# A minibinder against a dual OB domain-containing protein from Pasteurellaceae

The binder covers a loop-rich face of this Pasteurellaceae dual OB domain-containing protein, running from a polar strand edge, past a histidine, to a patch of prolines and a tyrosine. The starting design, a 70-residue minibinder, meets it with its first two helices and the loop between them.

Target sequence: MSNIEDDVVILARTNMRNNRVCIGGFSLSQNKYVRLLNSSGNNMSENEAPYQIKQVYKIHYQIRSNIIAPHHEDVLVLNSSLNDVMLPRHFINLLKNLSIPNIHIKDLFAGLLNWEGEKSSGFLLESQSYYPPTSVMIAQLNHDLYLSHYEDRMYYFKDSSLNKTFEVRYVGTENLDNKKRIPSGTYIRFSLARWWDNNGRYSPKRSYLQLSGIY

Starting binder: DDEELRRLFIIAQRLPVPSGDREAARAYQQEANRVFLRFIRALKAGTPDYERARREILEILEKYGVDASQ

Modelled complex:
């Protein structure tokens, strides 16, 4: 069981069920994405999570022993204290260093996502042979995303060359004020949801692609 | 064989570099990702080289002091 004291830059805050939040960060000492869980291994309540994007926390955490791939960014926070707020130019430089530039949405997560039919969200199957090395990535798409008129918080790209529409839902807590377009080249944090069986309807379980941060 | 390689890739992402050195952590991540992406590209092309990928990832784990037995 590894106990680590680390500087963590906060990258994302996303809504979870039961008034819980998922906090995404980046470990500066380990050069790895982290997902902050409370010391009991549960998603944090809003009261437990003071974290805001661009803040740098000194965090004492343990790596979770029962990690389920590809969600191995999970850490159990024992204590934390606000250390700094990253200057805008330093935050952008971090994003630039982390980002996979000029990428088509179909190629996110090493191109290991499944996309069904002519219009769908992307997902991993629990049964597939290889998972991406992370469940979080920052990327700059080589195409725009547009807000759906039909589904709340859903963004899409229609690729006529592939006769396919790629969909991804925004799950962050930040109000996008009905942002109709996310331009090509925008720094975006993508994440893979926890394994989900949709009340037994999915076998094998699925991990859906989510849009968890826009910078 | 394929199960062991899958496990090794997961270990490379999960475990920290023991030294805590930021430059080492960055280099470790870059090297491990390069091996994984090369392997996946080959796998999609129908020419996977499991032995090369296993050897290279184990060398990276050893180079950076990451214990593969966990």
């Amino acid at each position: 069981m590894s106990n680590i004291e680390d500087d963590v830059v906060i990258l994302a805050r996303t809504n979870m069920r039961n008034n819980r939040v998922c906090i995404g960060g980046f470990s500066l000492s380990q050069n790895k994405y982290v997902r902050l869980l409370n010391s009991s291994g549960n998603n944090m309540s809003e009261n437990e999570a003071p974290y805001q994007i661009k803040q740098v926390y000194k965090i004492h955490y343990q790596i979770r022993s029962n990690i389920i791939a590809p969600h191995h960014e999970d850490v159990l926070v024992l204590n934390s204290s606000l250390n700094d707020v990253m200057l805008p130019r330093h935050f952008i430089n971090l994003l630039k260093n982390l980002s996979i530039p000029n990428i088509h949405i179909k190629d996110l997560f090493a191109g290991l996502l499944n996309w069904e039919g002519e219009k769908s969200s992307g997902f991993l199957l629990e049964s597939q042979s290889y998972y991406p090395p992370t469940s979080v990535m920052i990327a700059q798409l080589n195409h725009d995303l547009y807000l759906s008129h039909y589904e709340d918080r859903m963004y899409y790209f229609k690729d006529s060359s592939l006769n396919k529409t790629f969909e991804v839902r925004y799950v962050g807590t930040e109000n996008l004020d009905n942002k109709k377009r996310i331009p090509s080249g925008t720094y975006i944090r993508f994440s893979l949801a926890r394994w989900w069986d949709n009340n037994g309807r999915y076998s094998p379980k699925r991990s859906y692609l989510q849009l968890s941060g826009i910078y | 064989d394929d199960e062991e390689l899958r496990r090794l890739f997961i270990i490379a992402q999960r475990l920290p570099v023991p030294s805590g050195d930021r430059e080492a952590a960055r280099a470790y991540q870059q090297e491990a990702n390069r091996v994984f992406l090369r392997f996946i590209r080959a796998l999609k092309a129908g020419t996977p080289d499991y032995e090369r990928a296993r050897r290279e990832i184990l060398e990276i784990l050893e180079k950076y002091g990451v214990d593969a037995s966990q």

All structures and outcomes here are computed, with none measured by experiment. Each variant is made from the best design so far, called the template, and compared with it.

## The helices over His72 and Tyr130

The first variant combines A12I, R14S, F39Y and Y50P. On the target, Ala12 grazes Lys32, Arg14 rests on Ile67 and His72, Phe39 packs against Tyr130, and Tyr50 brushes the same ring. Honestly, the prediction looks like a wash, and the template stays. Tyr39 keeps the ring contact, while Ile12 and Pro50 make no lasting contact. Ser14 gains a backbone hydrogen bond to the target's Lys32 as binder residues 13 and 15 lose theirs, so gains and losses may cancel.

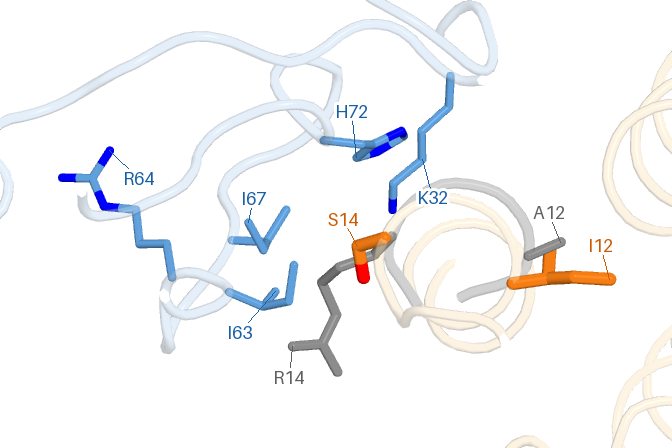
R14S and A12I near the target's Lys32, Ile67 and His72, with old side chains gray, new ones orange and target residues blue. Throughout, dashed lines are the polar contacts of just the one model drawn; only those that persist from model to model count as bonds in the text.

Next come I40F, L43Y, K44Q and Y50F. Ile40, Leu43 and, faintly, Tyr50 touch the target's Tyr130, while Lys44 hydrogen-bonds to the target backbone at Ala110 and Gly111. Predicted affinity is greatly diminished. The model cannot place this binder reliably, so there are no new contacts to read and no single swap to blame.

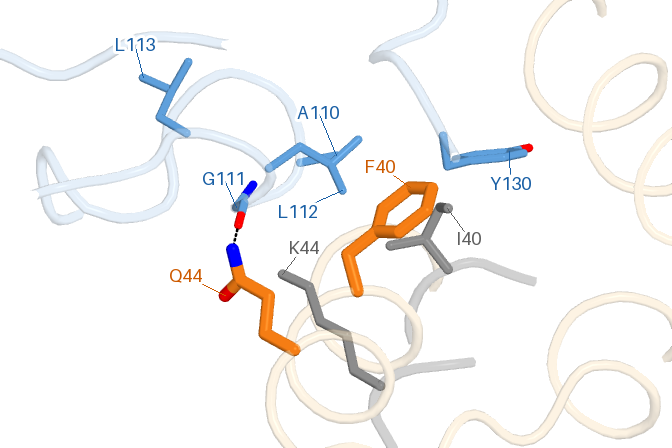
I40F and K44Q beside the target's Ala110, Gly111, Leu112 and Tyr130.

Q13A shortens a glutamine that lies against the target's His72, Pro133 and Thr134 and makes a backbone hydrogen bond to Lys32. Following this swap, the binder is expected to hold more tightly, and it becomes the template. Ala13 still touches His72 and Pro133, though the hydrogen bond is absent in this model. The binder's Phe9 now reaches the target's Tyr130, and its Gln29 bonds to the backbone of the target's Gln30. A methyl group probably lets the helix settle without burying a polar amide.

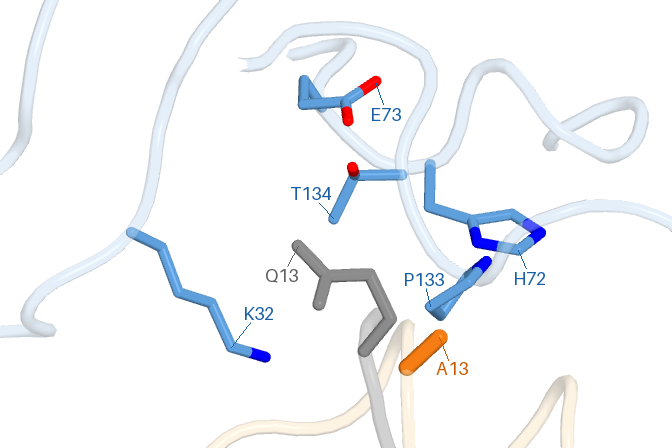
Q13A among the target's Lys32, His72, Pro133 and Thr134.

R6H, G20Y, R26N and F36L arrive together. On the target, Arg6 lies along Ser129 and Tyr130, Gly20 skims Ser29 and Gln30, Arg26 grazes Asn31, and Phe36 covers Leu112, Pro132 and Pro133. This binder falls far short of the template in predicted binding. It shifts, bringing Asn26 to the target's Lys96 and Asn97. His6 keeps only Tyr130, Tyr20 finds no partner, and Leu36 touches Ala110 and Pro133. Losing an aromatic ring against the prolines may contribute, but that swap is not isolated.

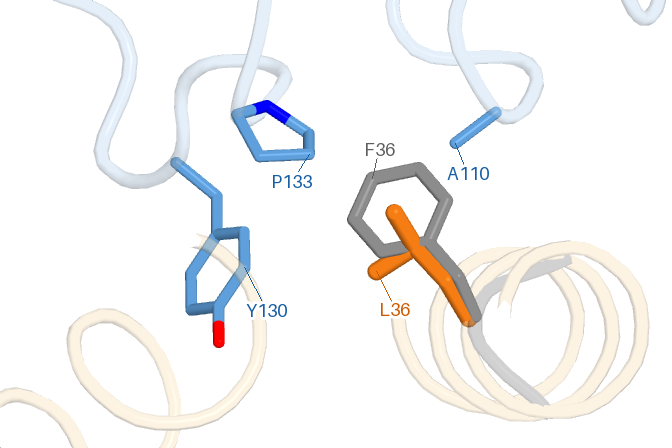
F36L near the target's Ala110, Tyr130 and Pro133, with the old binder laid onto the new pose.

L15Q changes a loop residue whose backbone hydrogen-bonds to the target's Lys32. The computed result looks like an improvement, and this variant becomes the template. Gln15 only brushes Lys32 here, and the binder's Arg14 trades the target's Ile67 for His72. These contacts do not explain the gain, though a polar side chain may suit an exposed loop better than leucine.

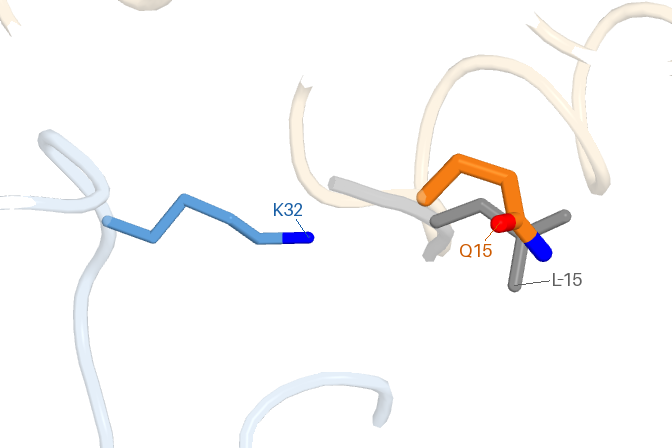
L15Q next to the target's Lys32.

The next variant carries L5I, I10M, R14H and R22Q. On the target, Leu5 grazes Tyr130 and Ile10 grazes Ala69 and His72. Arg14 rests on His72 and bonds to the Ile67 backbone, while Arg22 packs against Leu28 and bonds to its backbone. Modelled affinity drops below the template's. Ile5 reaches Tyr130, and Met10 and His14 engage His72 and Pro133, but Gln22 loses touch. The binder's Phe9 also leaves Tyr130 and its Gln29 lets go of the target's Asn31, losses that may outweigh the additions.

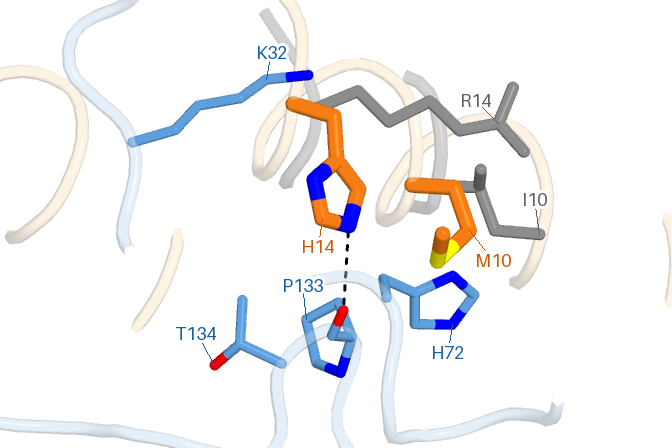
R14H and I10M near the target's Lys32, His72, Pro133 and Thr134, with the old binder laid onto the new pose.

## The N-terminal end and the first helix

D2Y replaces an aspartate in faint contact with the target's Tyr130. With this swap, the binder is expected to hold less tightly. Tyr2 packs against the target's Ser129 and Tyr130, but the binder's Arg6 loses Ser129. The new ring may simply displace a better-placed neighbor.

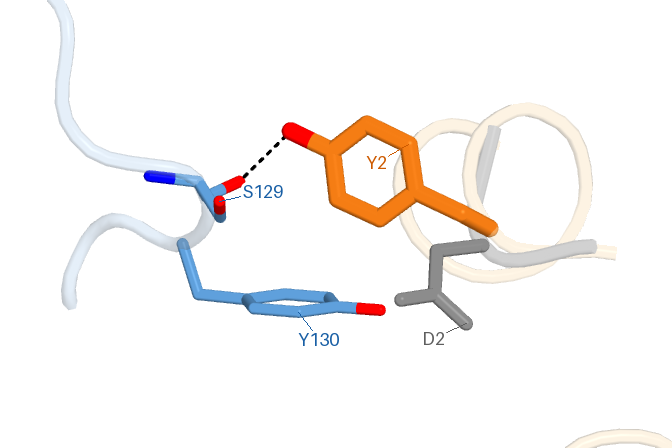
D2Y beside the target's Ser129 and Tyr130.

F9L, A13L, R14K and I40T follow as a set. On the target, Phe9 touches Tyr130, Ile40 touches Leu112 and Tyr130, and Arg14 holds Ile67 and His72. Ala13 sits on His72 and Pro133, with a backbone bond to Lys32 in the current template. This binder is predicted to underperform by a wide margin. The pose moves: Leu9 keeps Tyr130, but Leu13 and Lys14 touch only Pro133, and Thr40 turns to Ala110, Gly111 and Leu112. Bulk at position 13 is one plausible cause among several.

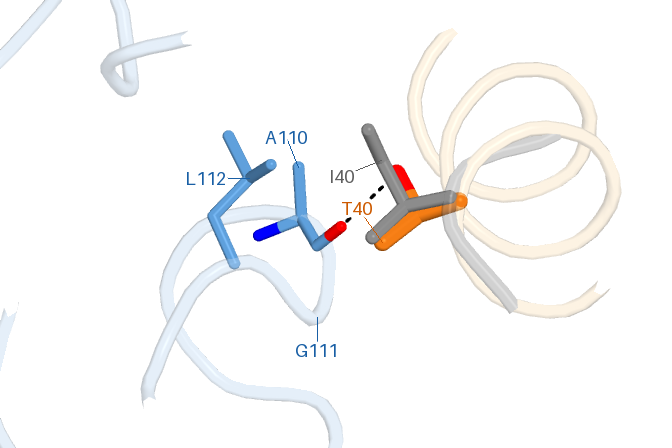
I40T against the target's Ala110, Gly111 and Leu112, with the old binder laid onto the new pose.

L5F enlarges a leucine at the fringe of the target's Tyr130. Honestly, the prediction looks like a step backward. Phe5 does pack on that ring, but the binder shifts, losing contacts with the target's Ser129, Lys32 and Leu28. Its Arg41 also ends up near the target's like-charged Lys106. The added packing seems to cost the fit elsewhere.

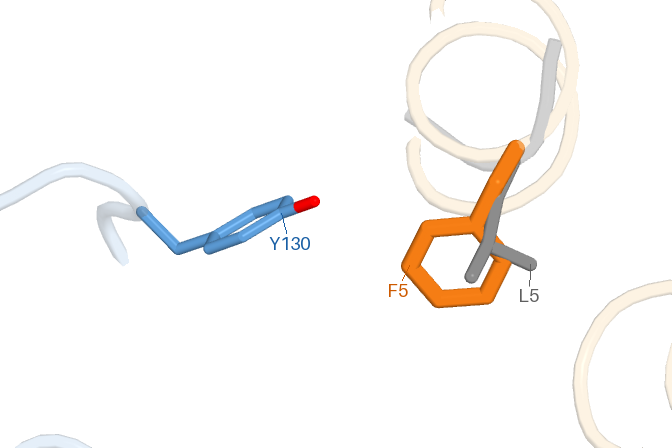
L5F beside the target's Tyr130, with the old binder laid onto the new pose.

R6L changes only the arginine lying along the target's Ser129 and Tyr130. Computed affinity falls sharply, and no trustworthy pose emerges. Arginine offers a long stem for packing and a charged tip suited to a polar rim. Leucine may lack that reach and polarity, and the variant with histidine here also fared badly.

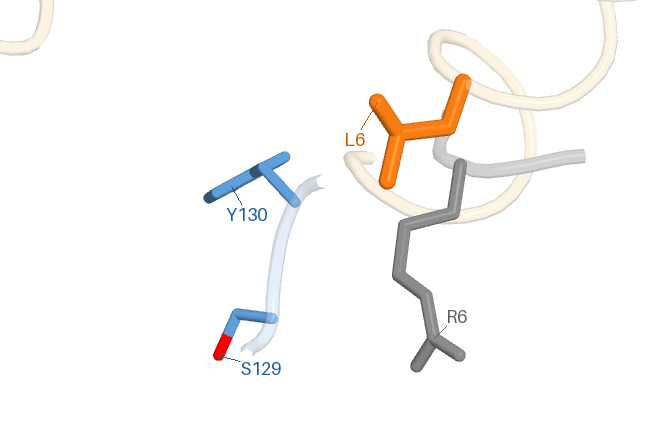
R6L beside the target's Ser129 and Tyr130.

Another variant joins L5I, F9M, A13Y and R22L. On the target, Leu5 and Phe9 border Tyr130, Ala13 meets Lys32, His72 and Pro133, and Arg22 holds Leu28. After these swaps, the binder is expected to hold far less tightly. In a displaced pose, Ile5 still only grazes Tyr130, Met9 leaves it, Tyr13 keeps just Pro133, and Leu22 lands on Asn97. Crowding at position 13 again fits the result, without being isolated.

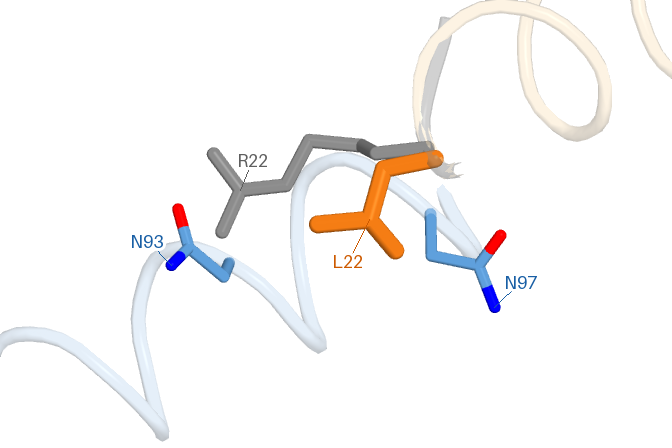
R22L near the target's Asn93 and Asn97, with the old binder laid onto the new pose.

## The strand edge and the binder's outer positions

R14A, R22P, Q29N and L43Y are made together. On the target, Arg14 holds Ile67 and His72, Arg22 holds Leu28, Gln29 hydrogen-bonds to Gln30 and Asn31, and Leu43 packs against Tyr130. This binder outperforms the template in predicted binding and takes its place. Ala14 touches Ile67, Pro22 rests on Ser29, and Tyr43 keeps Tyr130. Asn29 retains the bonds to the Gln30 and Asn31 backbone and adds packing on Lys32. Proline may steady the start of the second helix, and the shorter amide may sit closer to the strand, but credit belongs to the set.

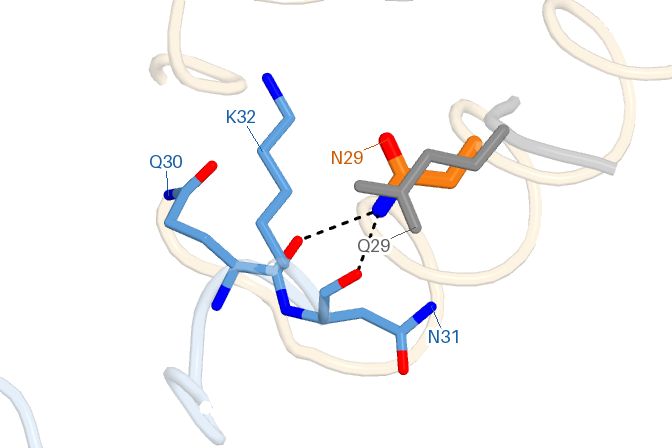
Q29N against the target's Gln30, Asn31 and Lys32.

G20L adds a side chain where the binder's loop skims the target's Ser29 and Gln30. The modelled result looks like a setback. Leu20 makes no firmer contact, and the binder's Pro16 comes away from the target's Ile4 and Gln30. Glycine probably permits a turn that larger residues distort, which would also fit the earlier variant with tyrosine here.

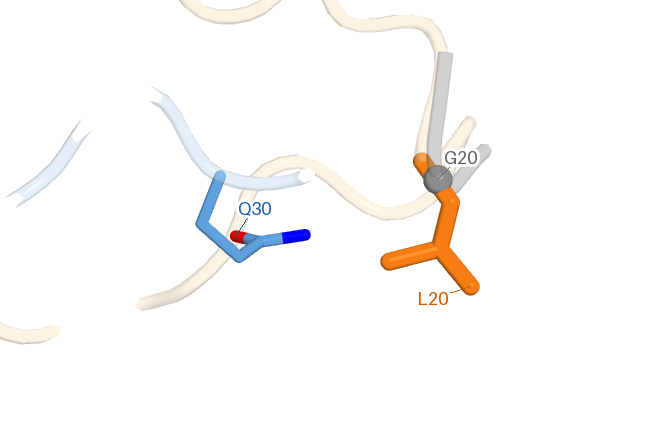
G20L near the target's Gln30.

R54K alters a third-helix residue with no lasting target contact. Predicted affinity is retained, and the template stays. Lys54 is likewise out of contact and keeps the positive charge, so the target probably senses little difference.

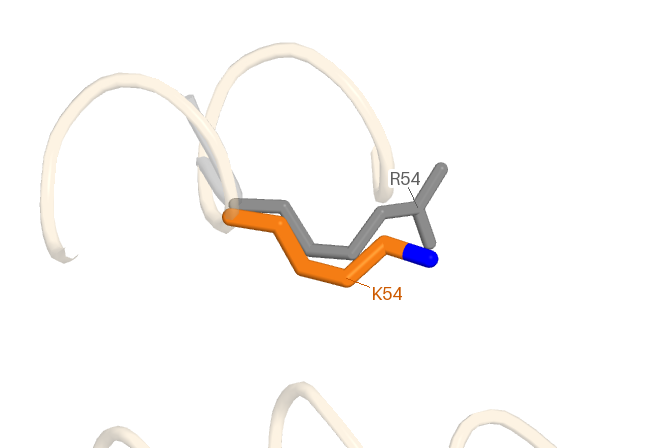
R54K, with no target residue close enough to be drawn.

Y28N replaces a second-helix tyrosine that only brushes the target's Lys32. Following it, the binder is expected to hold much less tightly. Asn28 makes no lasting contact and the pose shifts, taking the binder's Phe9 off the target's Tyr130. So slight an original contact hardly explains this, and the ring may instead support the binder's own fold.

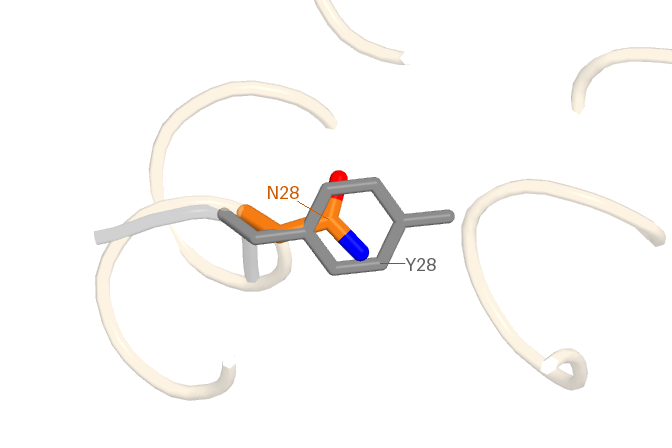
Y28N, with the old binder laid onto the new pose and no target residue close enough to be drawn.

R26Y changes an arginine resting on the target's Asn31. This binder roughly matches the template in predicted binding and is not carried forward. Tyr26 packs on the same residue, suggesting that the contact does not depend on charge.

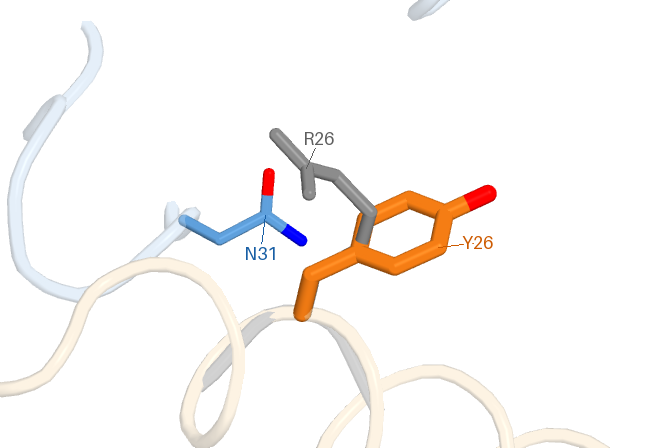
R26Y beside the target's Asn31.

A25Y enlarges an alanine seated against the target's Gln30. In the prediction, it looks like a step backward. Tyr25 spreads across the target's Gln30, Asn31 and Lys32, but the binder's Ala13 and Gln15 lose their backbone hydrogen bonds to Lys32. The ring probably wedges the binder away from the strand.

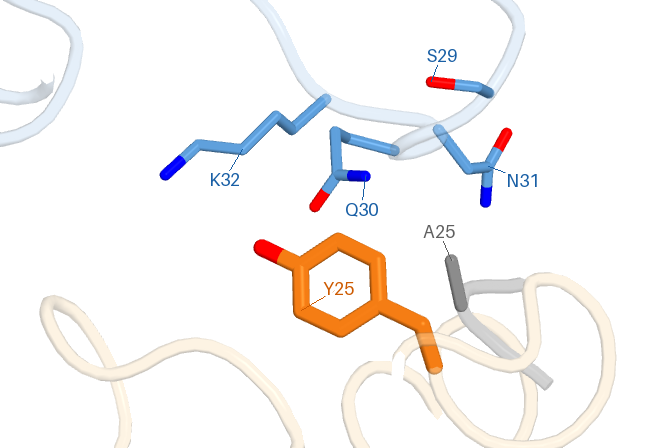
A25Y along the target's Ser29, Gln30, Asn31 and Lys32.

E59A removes a charge from the third helix, at a position with no lasting target contact. Computed affinity is about unchanged, and the template stays. Ala59 is also out of contact, which likely explains the result, although the binder's Ala12 picks up a backbone bond to the target's Lys32.

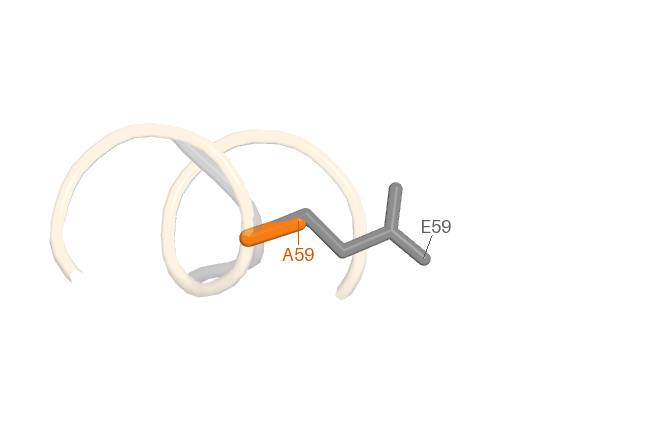
E59A, with no target residue close enough to be drawn.

## What this target wants from a binder

The best design carries Q13A, R14A, L15Q, R22P, Q29N and L43Y. Its interface is modelled with confidence, and it is predicted to bind far better than the start.

Final binder: DDEELRRLFIIAAAQPVPSGDPEAARAYNQEANRVFLRFIRAYKAGTPDYERARREILEILEKYGVDASQ

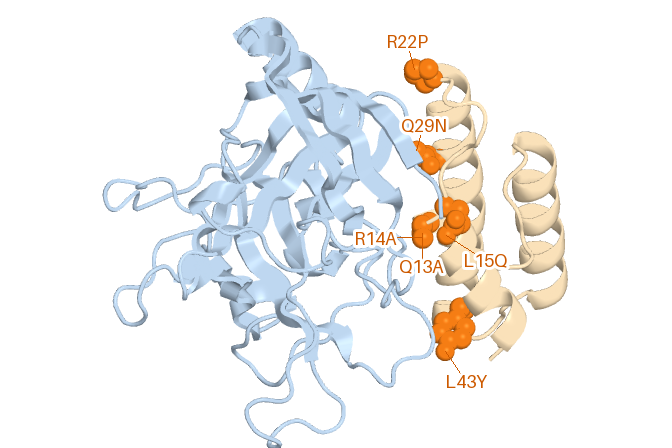
The whole final complex, with the target pale blue, the binder pale orange and side chains that differ from the start as orange spheres.

The predictions favor surrounding the target's Tyr130 with the binder's Arg6 and the nonpolar surfaces of Phe9, Phe39, Ile40 and Tyr43. Of these, Arg6 has the clearest evidence from a lone swap. Nearby, the binder's Phe36 covers the target's Leu112, Pro132 and Pro133, and its Lys44 bonds to the backbone of the target's Ala110.

At the target's Gln30 to Lys32, they favor close approach and backbone hydrogen bonds, made by the binder's Ala13, Gln15, Val17 and Asn29. That goes with small residues at 13, 20 and 25, a polar one at 15, and Pro16 against the target's Ile4 and Ile63. Ala14, Pro22, Asn29 and Tyr43 are supported only as a group, while binder positions 26, 54 and 59 tolerate the single swaps tried.

The predictions argue against removing the binder's Arg6 or Tyr28, and against aromatic rings at positions 2, 5 or 25, where added packing comes at the expense of existing contacts.